Binding this site on an anti-sigma factor antagonist from Bacteroidota meant covering exposed leucine and isoleucine side chains while accommodating the polar and charged groups around them. Burying hydrocarbon is generally favorable, but polar groups that lose their water need new partners.

Target sequence: MDFNYNISNKGNYAIVEMSGNLIDKNQATPLLEDIQALIDKGINSFVISMENFRYLNSNGLNVLVNILTKSRKNGGDTTICCISDKIKELLIITKLNTVFTITEDLPAAISQFQN

Starting minibinder, 81 residues: NSKKSEKEEEKLEEFEKILNEFIYLVFDLAQEKYENKDLEKAKKLFDEFMEEMKKAKKKGDVKKARKIKERYAKLVEEVLD

Here is the predicted structure of the unmutated complex.
């Protein structure tokens, strides 16, 4: 099961496009290293787009929580967008929808960091 | 004194660990059983778990918190099976 990502640096925030399946946290080691490198450069806010993302288990969820925590610890925030109805319902059941800022689409998520 | 503060921080960390273990367990079980129409029962049990954990945390009772997690883990498994 493949996990892929792409990062677009927008200056005061970065967009992380995730695709495939995130089941094992070792799949995300390169992503987390890239996130930390961005934070070291002063980029502390992230938009995580999950448009082509199919499957997320608790290991993958932990990756998302780690990114959010690093972001907030450094004065930024993290918004998630384009999640499936399935993932949205799972977040609601576990009350994690109250921890993350969730928007329907990418433009809405980007507007969180524009002004 | 610093040892007393360290003990309280260790308890808070343990409560957070127990909570996270339950969150991840419920997330994984609900993911496996997504087509199961009893997700509302799992949501209700999650709410009850949170209330019981709040009481145990107020009392600093880590042993009670572990028992609460074990009990509710079994209940969630039963409603999603």
């Amino acid at each position: 099961m493949d996990f892929n990502y792409n990062i677009s640096n927008k200056g005061n925030y970065a967009i992380v496009e995730m695709s495939g399946n995130l089941i094992d946290k070792n799949q995300a080691t390169p992503l987390l290293e890239d996130i930390q490198a961005l934070i070291d450069k002063g980029i502390n806010s992230f938009v995580i787009s999950m448009e082509n993302f199919r499957y997320l288990n608790s290991n993958g969820l932990n990756v998302l929580v780690n990114i959010l925590t690093k972001s907030r610890k450094n004065g930024g925030d993290t918004t998630i967008c384009c999640i499936s109805d399935k993932i949205k319902e799972l977040l609601i059941i576990t009350k994690l929808n109250t921890v993350f800022t969730i928007t329907e689409d990418l433009p809405a998520a980007i507007s969180q960091f524009q002004n | 004194n610093s040892k007393k503060s360290e003990k309280e921080e260790e308890k808070l960390e343990e409560f957070e660990k127990i909570l996270n273990e339950f969150i991840y367990l419920v997330f994984d079980l609900a993911q496996e059983k997504y087509e199961n129409k009893d997700l509302e029962k799992a949501k209700k049990l999650f709410d009850e778990f949170m209330e019981e954990m709040k009481k145990a945390k107020k009392k600093g009772d880590v042993k009670k918190a572990r028992k609460i997690k074990e009990r509710y883990a079994k209940l969630v498994e039963e409603v999603l099976d």

All structures and outcomes were computed rather than measured, with effects on binding inferred from the predicted interfaces.

Initially, the binder's first helix lay across target residues including L56, S58, L61, L90 and T94, while its second helix met target I93, T94 and K95. Each candidate made one substitution in the binder and was compared with the best design so far.

## Candidate 1: F46Y

With F46Y, in the second helix, the modelled interface deteriorated. Tyrosine kept phenylalanine's contacts with target T94 and K95 and added a hydrogen bond to the T94 backbone. That bond may not have repaid the cost of stripping water from the hydroxyl.

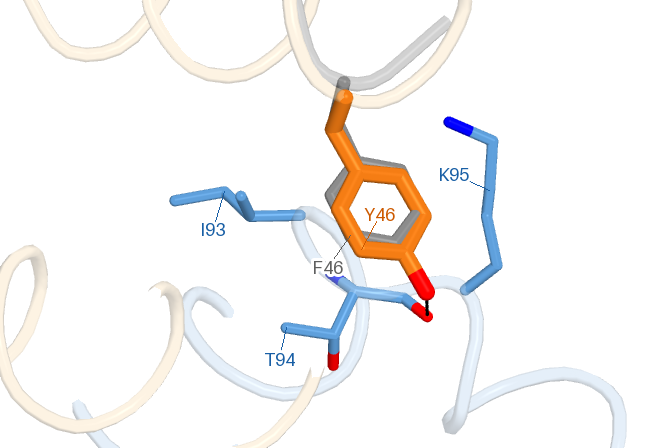
F46Y, with the old side chain in gray, the new one in orange and target I93, T94 and K95 in blue. The close-ups each come from a single predicted structure, whose polar contacts are dashed; the text counts only contacts that most of the models share.

## Candidate 2: K43W

K43W underperformed in silico by a wide margin. The second-helix lysine had sat near target K95, so removing its positive charge might have eased repulsion, but the variant could not be placed reliably on the target. The bulky indole may have been hard to accommodate.

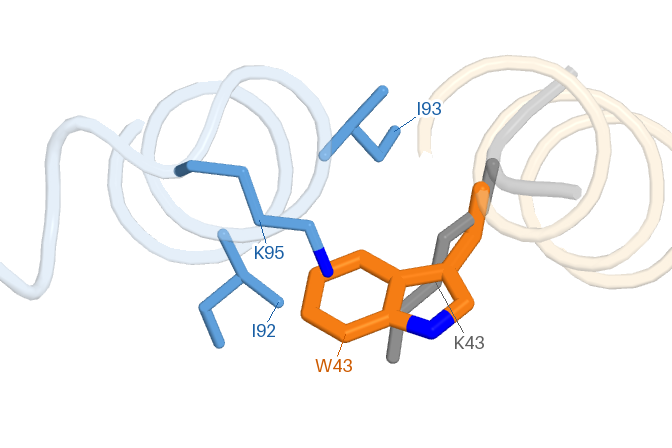
K43W beside target I92, I93 and K95.

## Candidate 3: F27D

F27D was predicted to bind much more weakly. From the first helix, phenylalanine had rested against target L56, N57, L61, L90 and T94, whereas aspartate left the binding arrangement uncertain. A short, charged side chain probably suited this leucine-rich surface poorly.

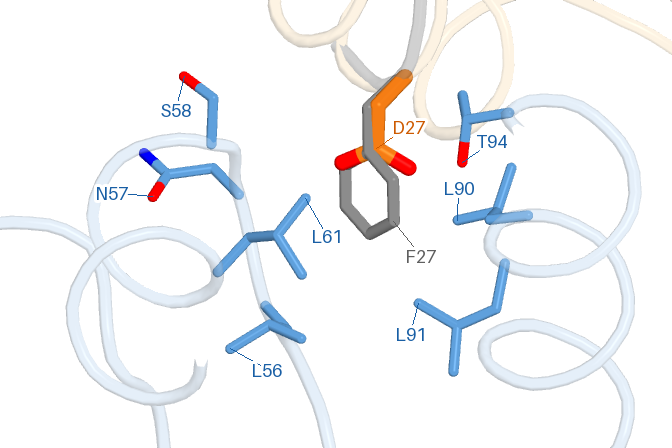
F27D laid onto the earlier design's pose, near target L56, L61, L90 and T94.

## Candidate 4: F46M

F46M left the modelled interface about as good as before and was not kept. Methionine preserved the contacts with target T94 and K95, and binder M50 now also reached K95. A flexible nonpolar chain could apparently stand in for the ring.

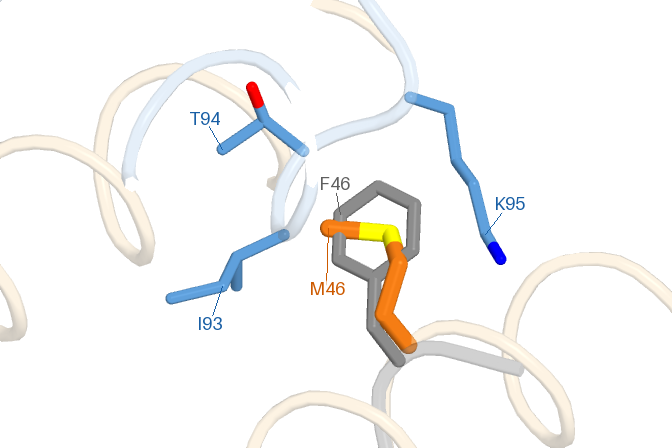
F46M with target I93, T94 and K95.

## Candidate 5: L39V

L39V, in the second helix, underperformed in silico. Both side chains touched target I93, so the contacts alone did not explain the decline. The shorter valine may have covered it less fully, and it also favors helices less than leucine does.

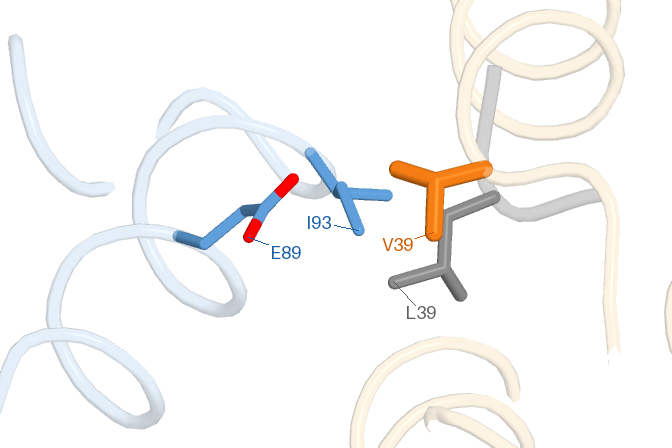
L39V next to target E89 and I93.

## Candidate 6: F27W

The modelled interface improved with F27W, which became the best design so far. Tryptophan retained the contacts with target L56, N57, L61 and L90, exchanged T94 for L91, and formed a hydrogen bond to the L56 backbone. An indole offers a broad nonpolar face and an NH donor, which plausibly suited leucines lying beside an available backbone carbonyl. The gain came despite the loss of binder Y34's hydrogen bond to target E89.

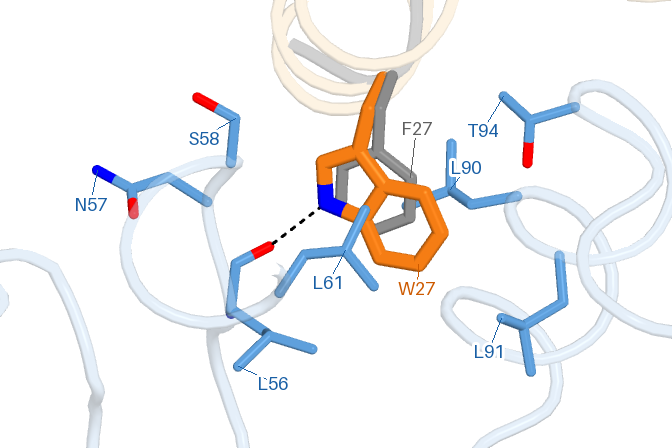
F27W among target L56, N57, L61, L90 and L91.

## Candidate 7: D28A

Predicted binding was far weaker after D28A. The first-helix aspartate had hydrogen-bonded to both the backbone and side chain of target S58, while alanine made no lasting contact. The carboxylate likely served as a polar anchor beside the nonpolar patch.

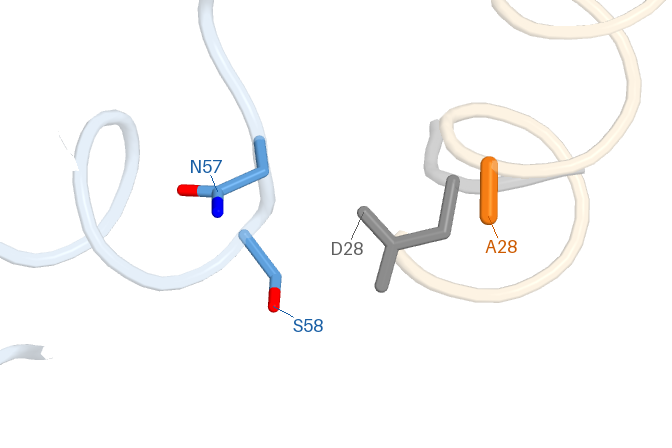
D28A facing target N57 and S58.

## Candidate 8: Y24W

Y24W made little difference in silico and was set aside. The first-helix tyrosine had touched target S58, L61 and N62 and hydrogen-bonded to N62, while tryptophan met only S58. The lost contacts seemed to contribute little overall.

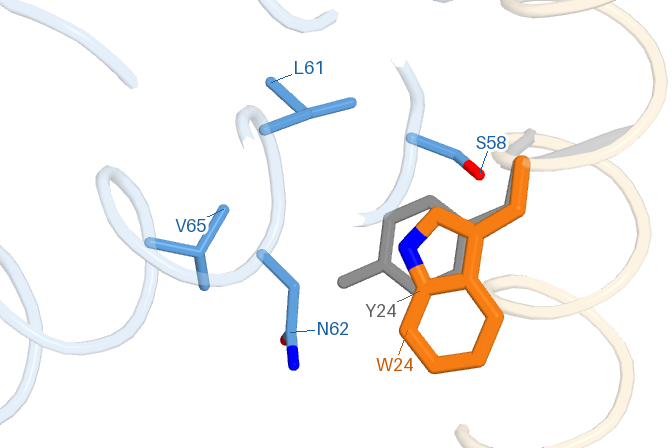
Y24W near target S58, L61, N62 and V65.

## Candidate 9: L39D

L39D was predicted to bind more weakly. Aspartate still touched target I93 but also brought its negative charge against target E89. Repulsion and poorer nonpolar coverage probably outweighed a new contact between binder W27 and target T94.

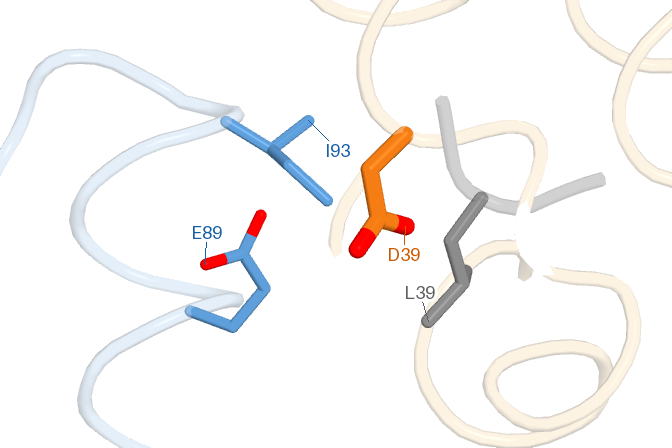
L39D alongside target E89 and I93.

## Candidate 10: N36Q

N36Q outperformed the best design so far in silico and was carried forward with F27W. Neither asparagine nor glutamine at this second-helix position touched the target consistently, so the contacts offered no explanation. Glutamine's greater preference for helices was one possible cause.

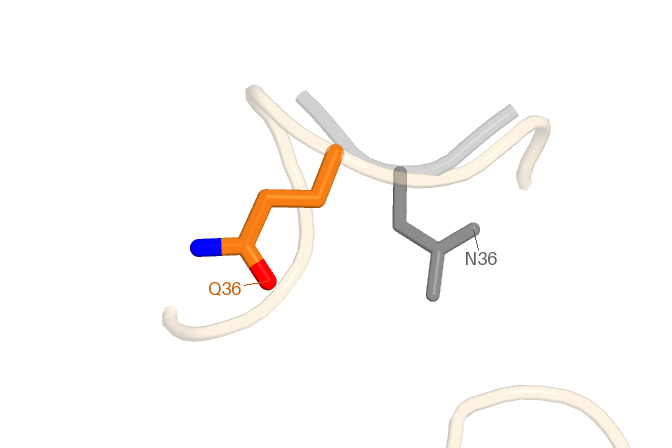
N36Q, with no target residue close enough to be drawn.

## Candidate 11: L39G

With L39G, the modelled interface deteriorated sharply. Leucine had by now been lying against target E89 as well as I93, whereas glycine only grazed I93. A new contact from binder K43 to target I92 did not compensate. Removing the side chain probably uncovered the isoleucine and loosened the binder's helix.

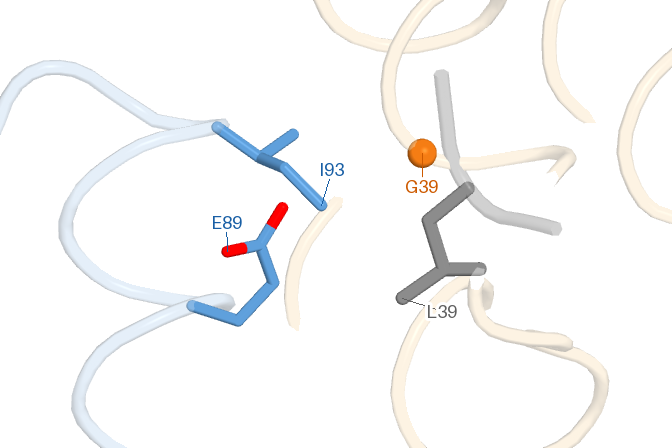
L39G opposite target E89 and I93.

## Candidate 12: W27F

The reversion W27F greatly underperformed in silico. Phenylalanine regained target T94 but gave up L91 and the hydrogen bond to the L56 backbone. This supported the value of the indole, now with binder Q36 present.

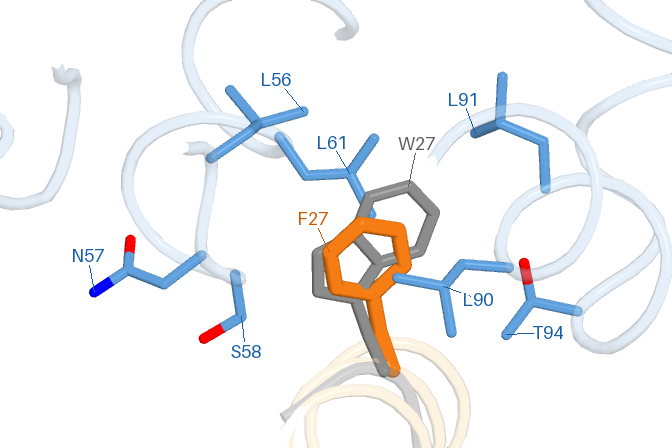
W27F amid target L56, L61, L90, L91 and T94.

## Candidate 13: Q31L

Q31L, in the first helix, was predicted to bind more tightly and joined the retained substitutions. Glutamine had touched target Y55, K86 and L90 and hydrogen-bonded to the L56 backbone. Leucine gave up that bond and settled against Y55, N57 and L90, where its hydrocarbon may have better matched the aromatic and aliphatic neighbors.

Elsewhere, the backbones of binder A30 and K33 gained hydrogen bonds to target K86, and binder E32 gained one to target Y55, while binder Y34 lost contact with target E89. Some of the benefit may have come from this rearrangement.

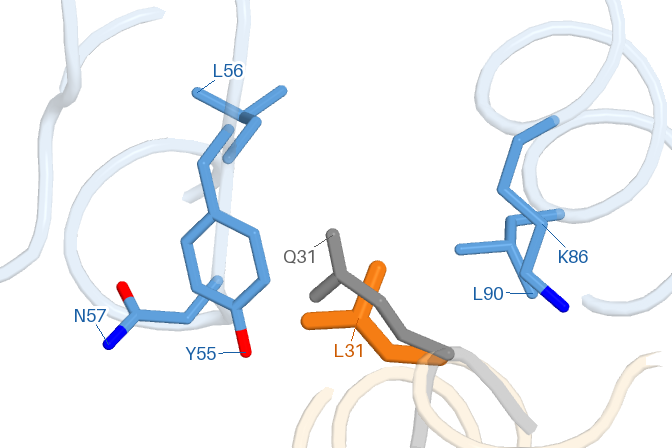
Q31L with target Y55, L56, N57, K86 and L90.

## Candidate 14: I23V

Predicted binding was essentially unchanged by I23V, so isoleucine stayed. Both residues reached from the first helix to target T94 and L96, suggesting that the smaller nonpolar group was sufficient.

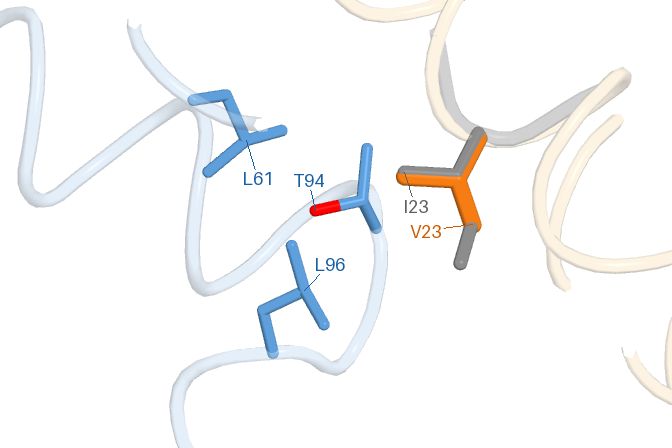
I23V near target L61, T94 and L96.

## Candidate 15: K64A

K64A performed on a par with the best design so far in silico and was not adopted. Neither residue at this third-helix position made a persistent target contact, consistent with a position outside the interface.

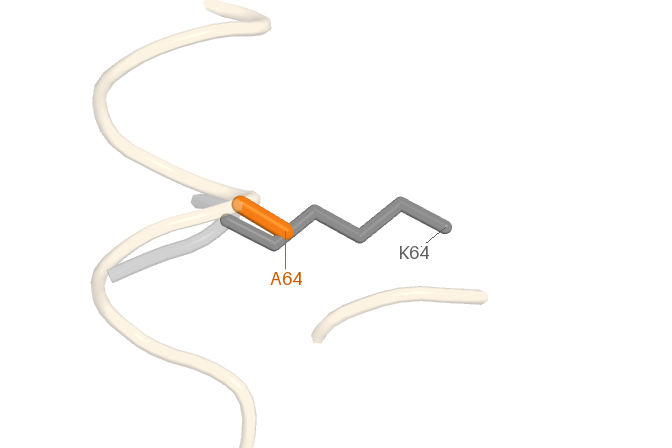
K64A, with no target residue within drawing range.

## Candidate 16: W27Y

W27Y caused a large deterioration in the modelled interface. Tyrosine kept the hydrogen bond to the target L56 backbone and the contacts with N57, L61 and L90, but lost L91. The hydrogen bonds from binder A30, E32 and K33 also disappeared, although binder Y34 recovered its contact and hydrogen bond with target E89. A donor on an aromatic ring was apparently not enough without the indole's size and shape.

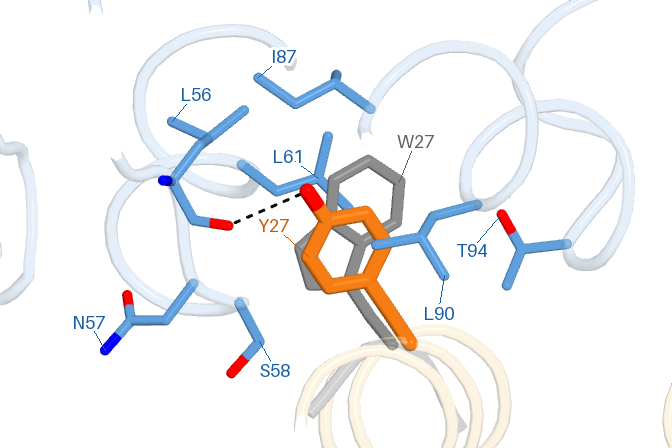
W27Y among target L56, N57, L61, I87 and L90.

## Candidate 17: L19R

L19R was predicted to bind far more weakly. Neither residue at this first-helix position engaged the target steadily, yet binder A30, E32 and K33 lost their hydrogen bonds to it, while binder Y34 regained contact with target E89. The charged arginine may have disturbed the binder's own packing and shifted the helix.

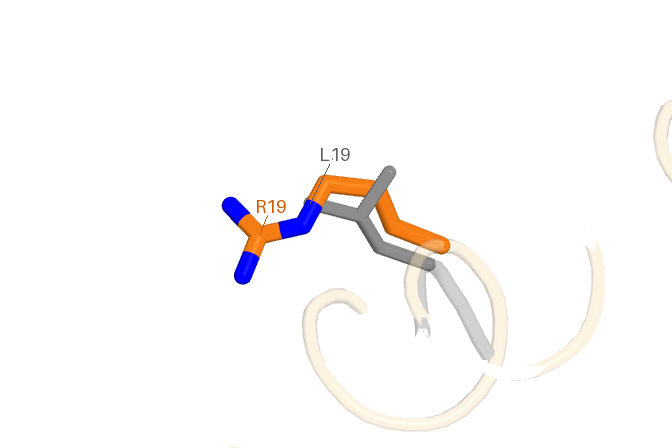
L19R, with no target residue near enough to show.

## Candidate 18: Y24N

The modelled interface neither improved nor deteriorated appreciably with Y24N, and tyrosine was retained. Asparagine kept only the contact with target S58, losing L61 and N62. As with tryptophan here, the hydrogen bond to N62 appeared dispensable.

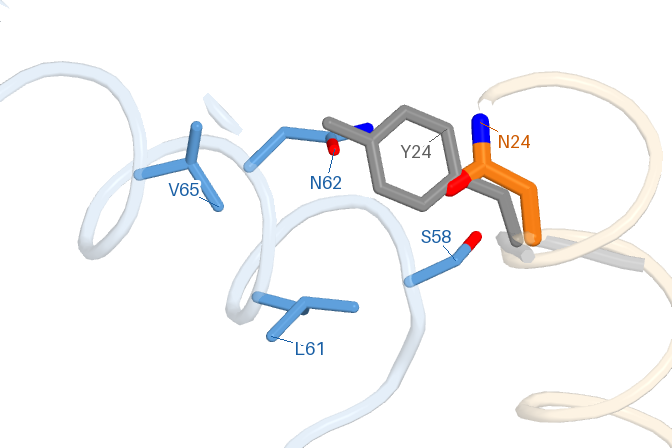
Y24N beside target S58, L61, N62 and V65.

## Candidate 19: Y34H

Y34H came out about level in silico and was not kept. The loop tyrosine had leaned on target K86, which histidine merely brushed, suggesting that this contact mattered little.

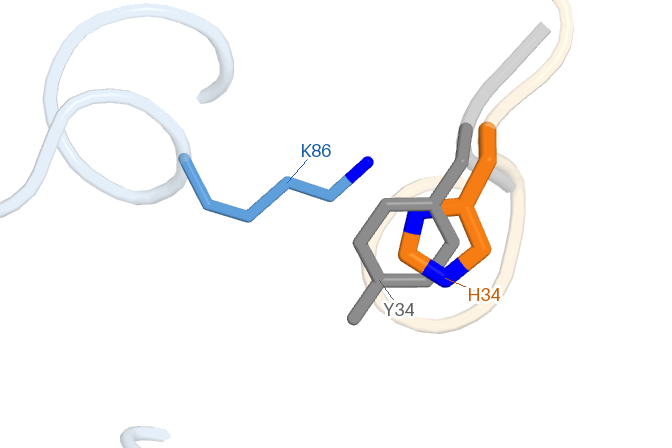
Y34H next to target K86.

## The final design and what the predictions favored

The best design overall was candidate 13, carrying F27W/Q31L/N36Q. It was predicted to bind much more tightly than the starting design, and its interface was modelled with confidence.

Final sequence: NSKKSEKEEEKLEEFEKILNEFIYLVWDLALEKYEQKDLEKAKKLFDEFMEEMKKAKKKGDVKKARKIKERYAKLVEEVLD

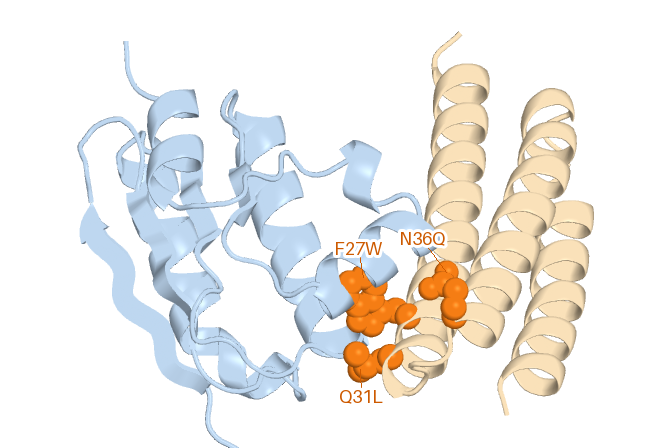
The whole final complex, with the target in pale blue, the binder in pale orange and side chains that differ from the start as orange spheres.

The predictions favored a first helix that combined nonpolar coverage with well-placed hydrogen bonds. Binder position 27 did best as tryptophan, spanning target L61, L90 and L91 while bonding to the L56 backbone. Aspartate at 28 secured target S58, and leucine at 31 covered target Y55 and L90. On the second helix, the predictions favored leucine at 39 against target I93, phenylalanine or methionine at 46 against target T94 and K95, and, for unclear reasons, glutamine at 36. Binder positions 23, 24, 34 and 64 tolerated the substitutions tried.

The changes to avoid in the binder, by these predictions, were a charge or smaller ring at 27, removal of the carboxylate at 28, a shorter or acidic residue at 39, tryptophan at 43 and an added hydroxyl at 46. Arginine at 19 was also strongly disfavored, suggesting that residues off the interface could matter by holding the binding helix in place.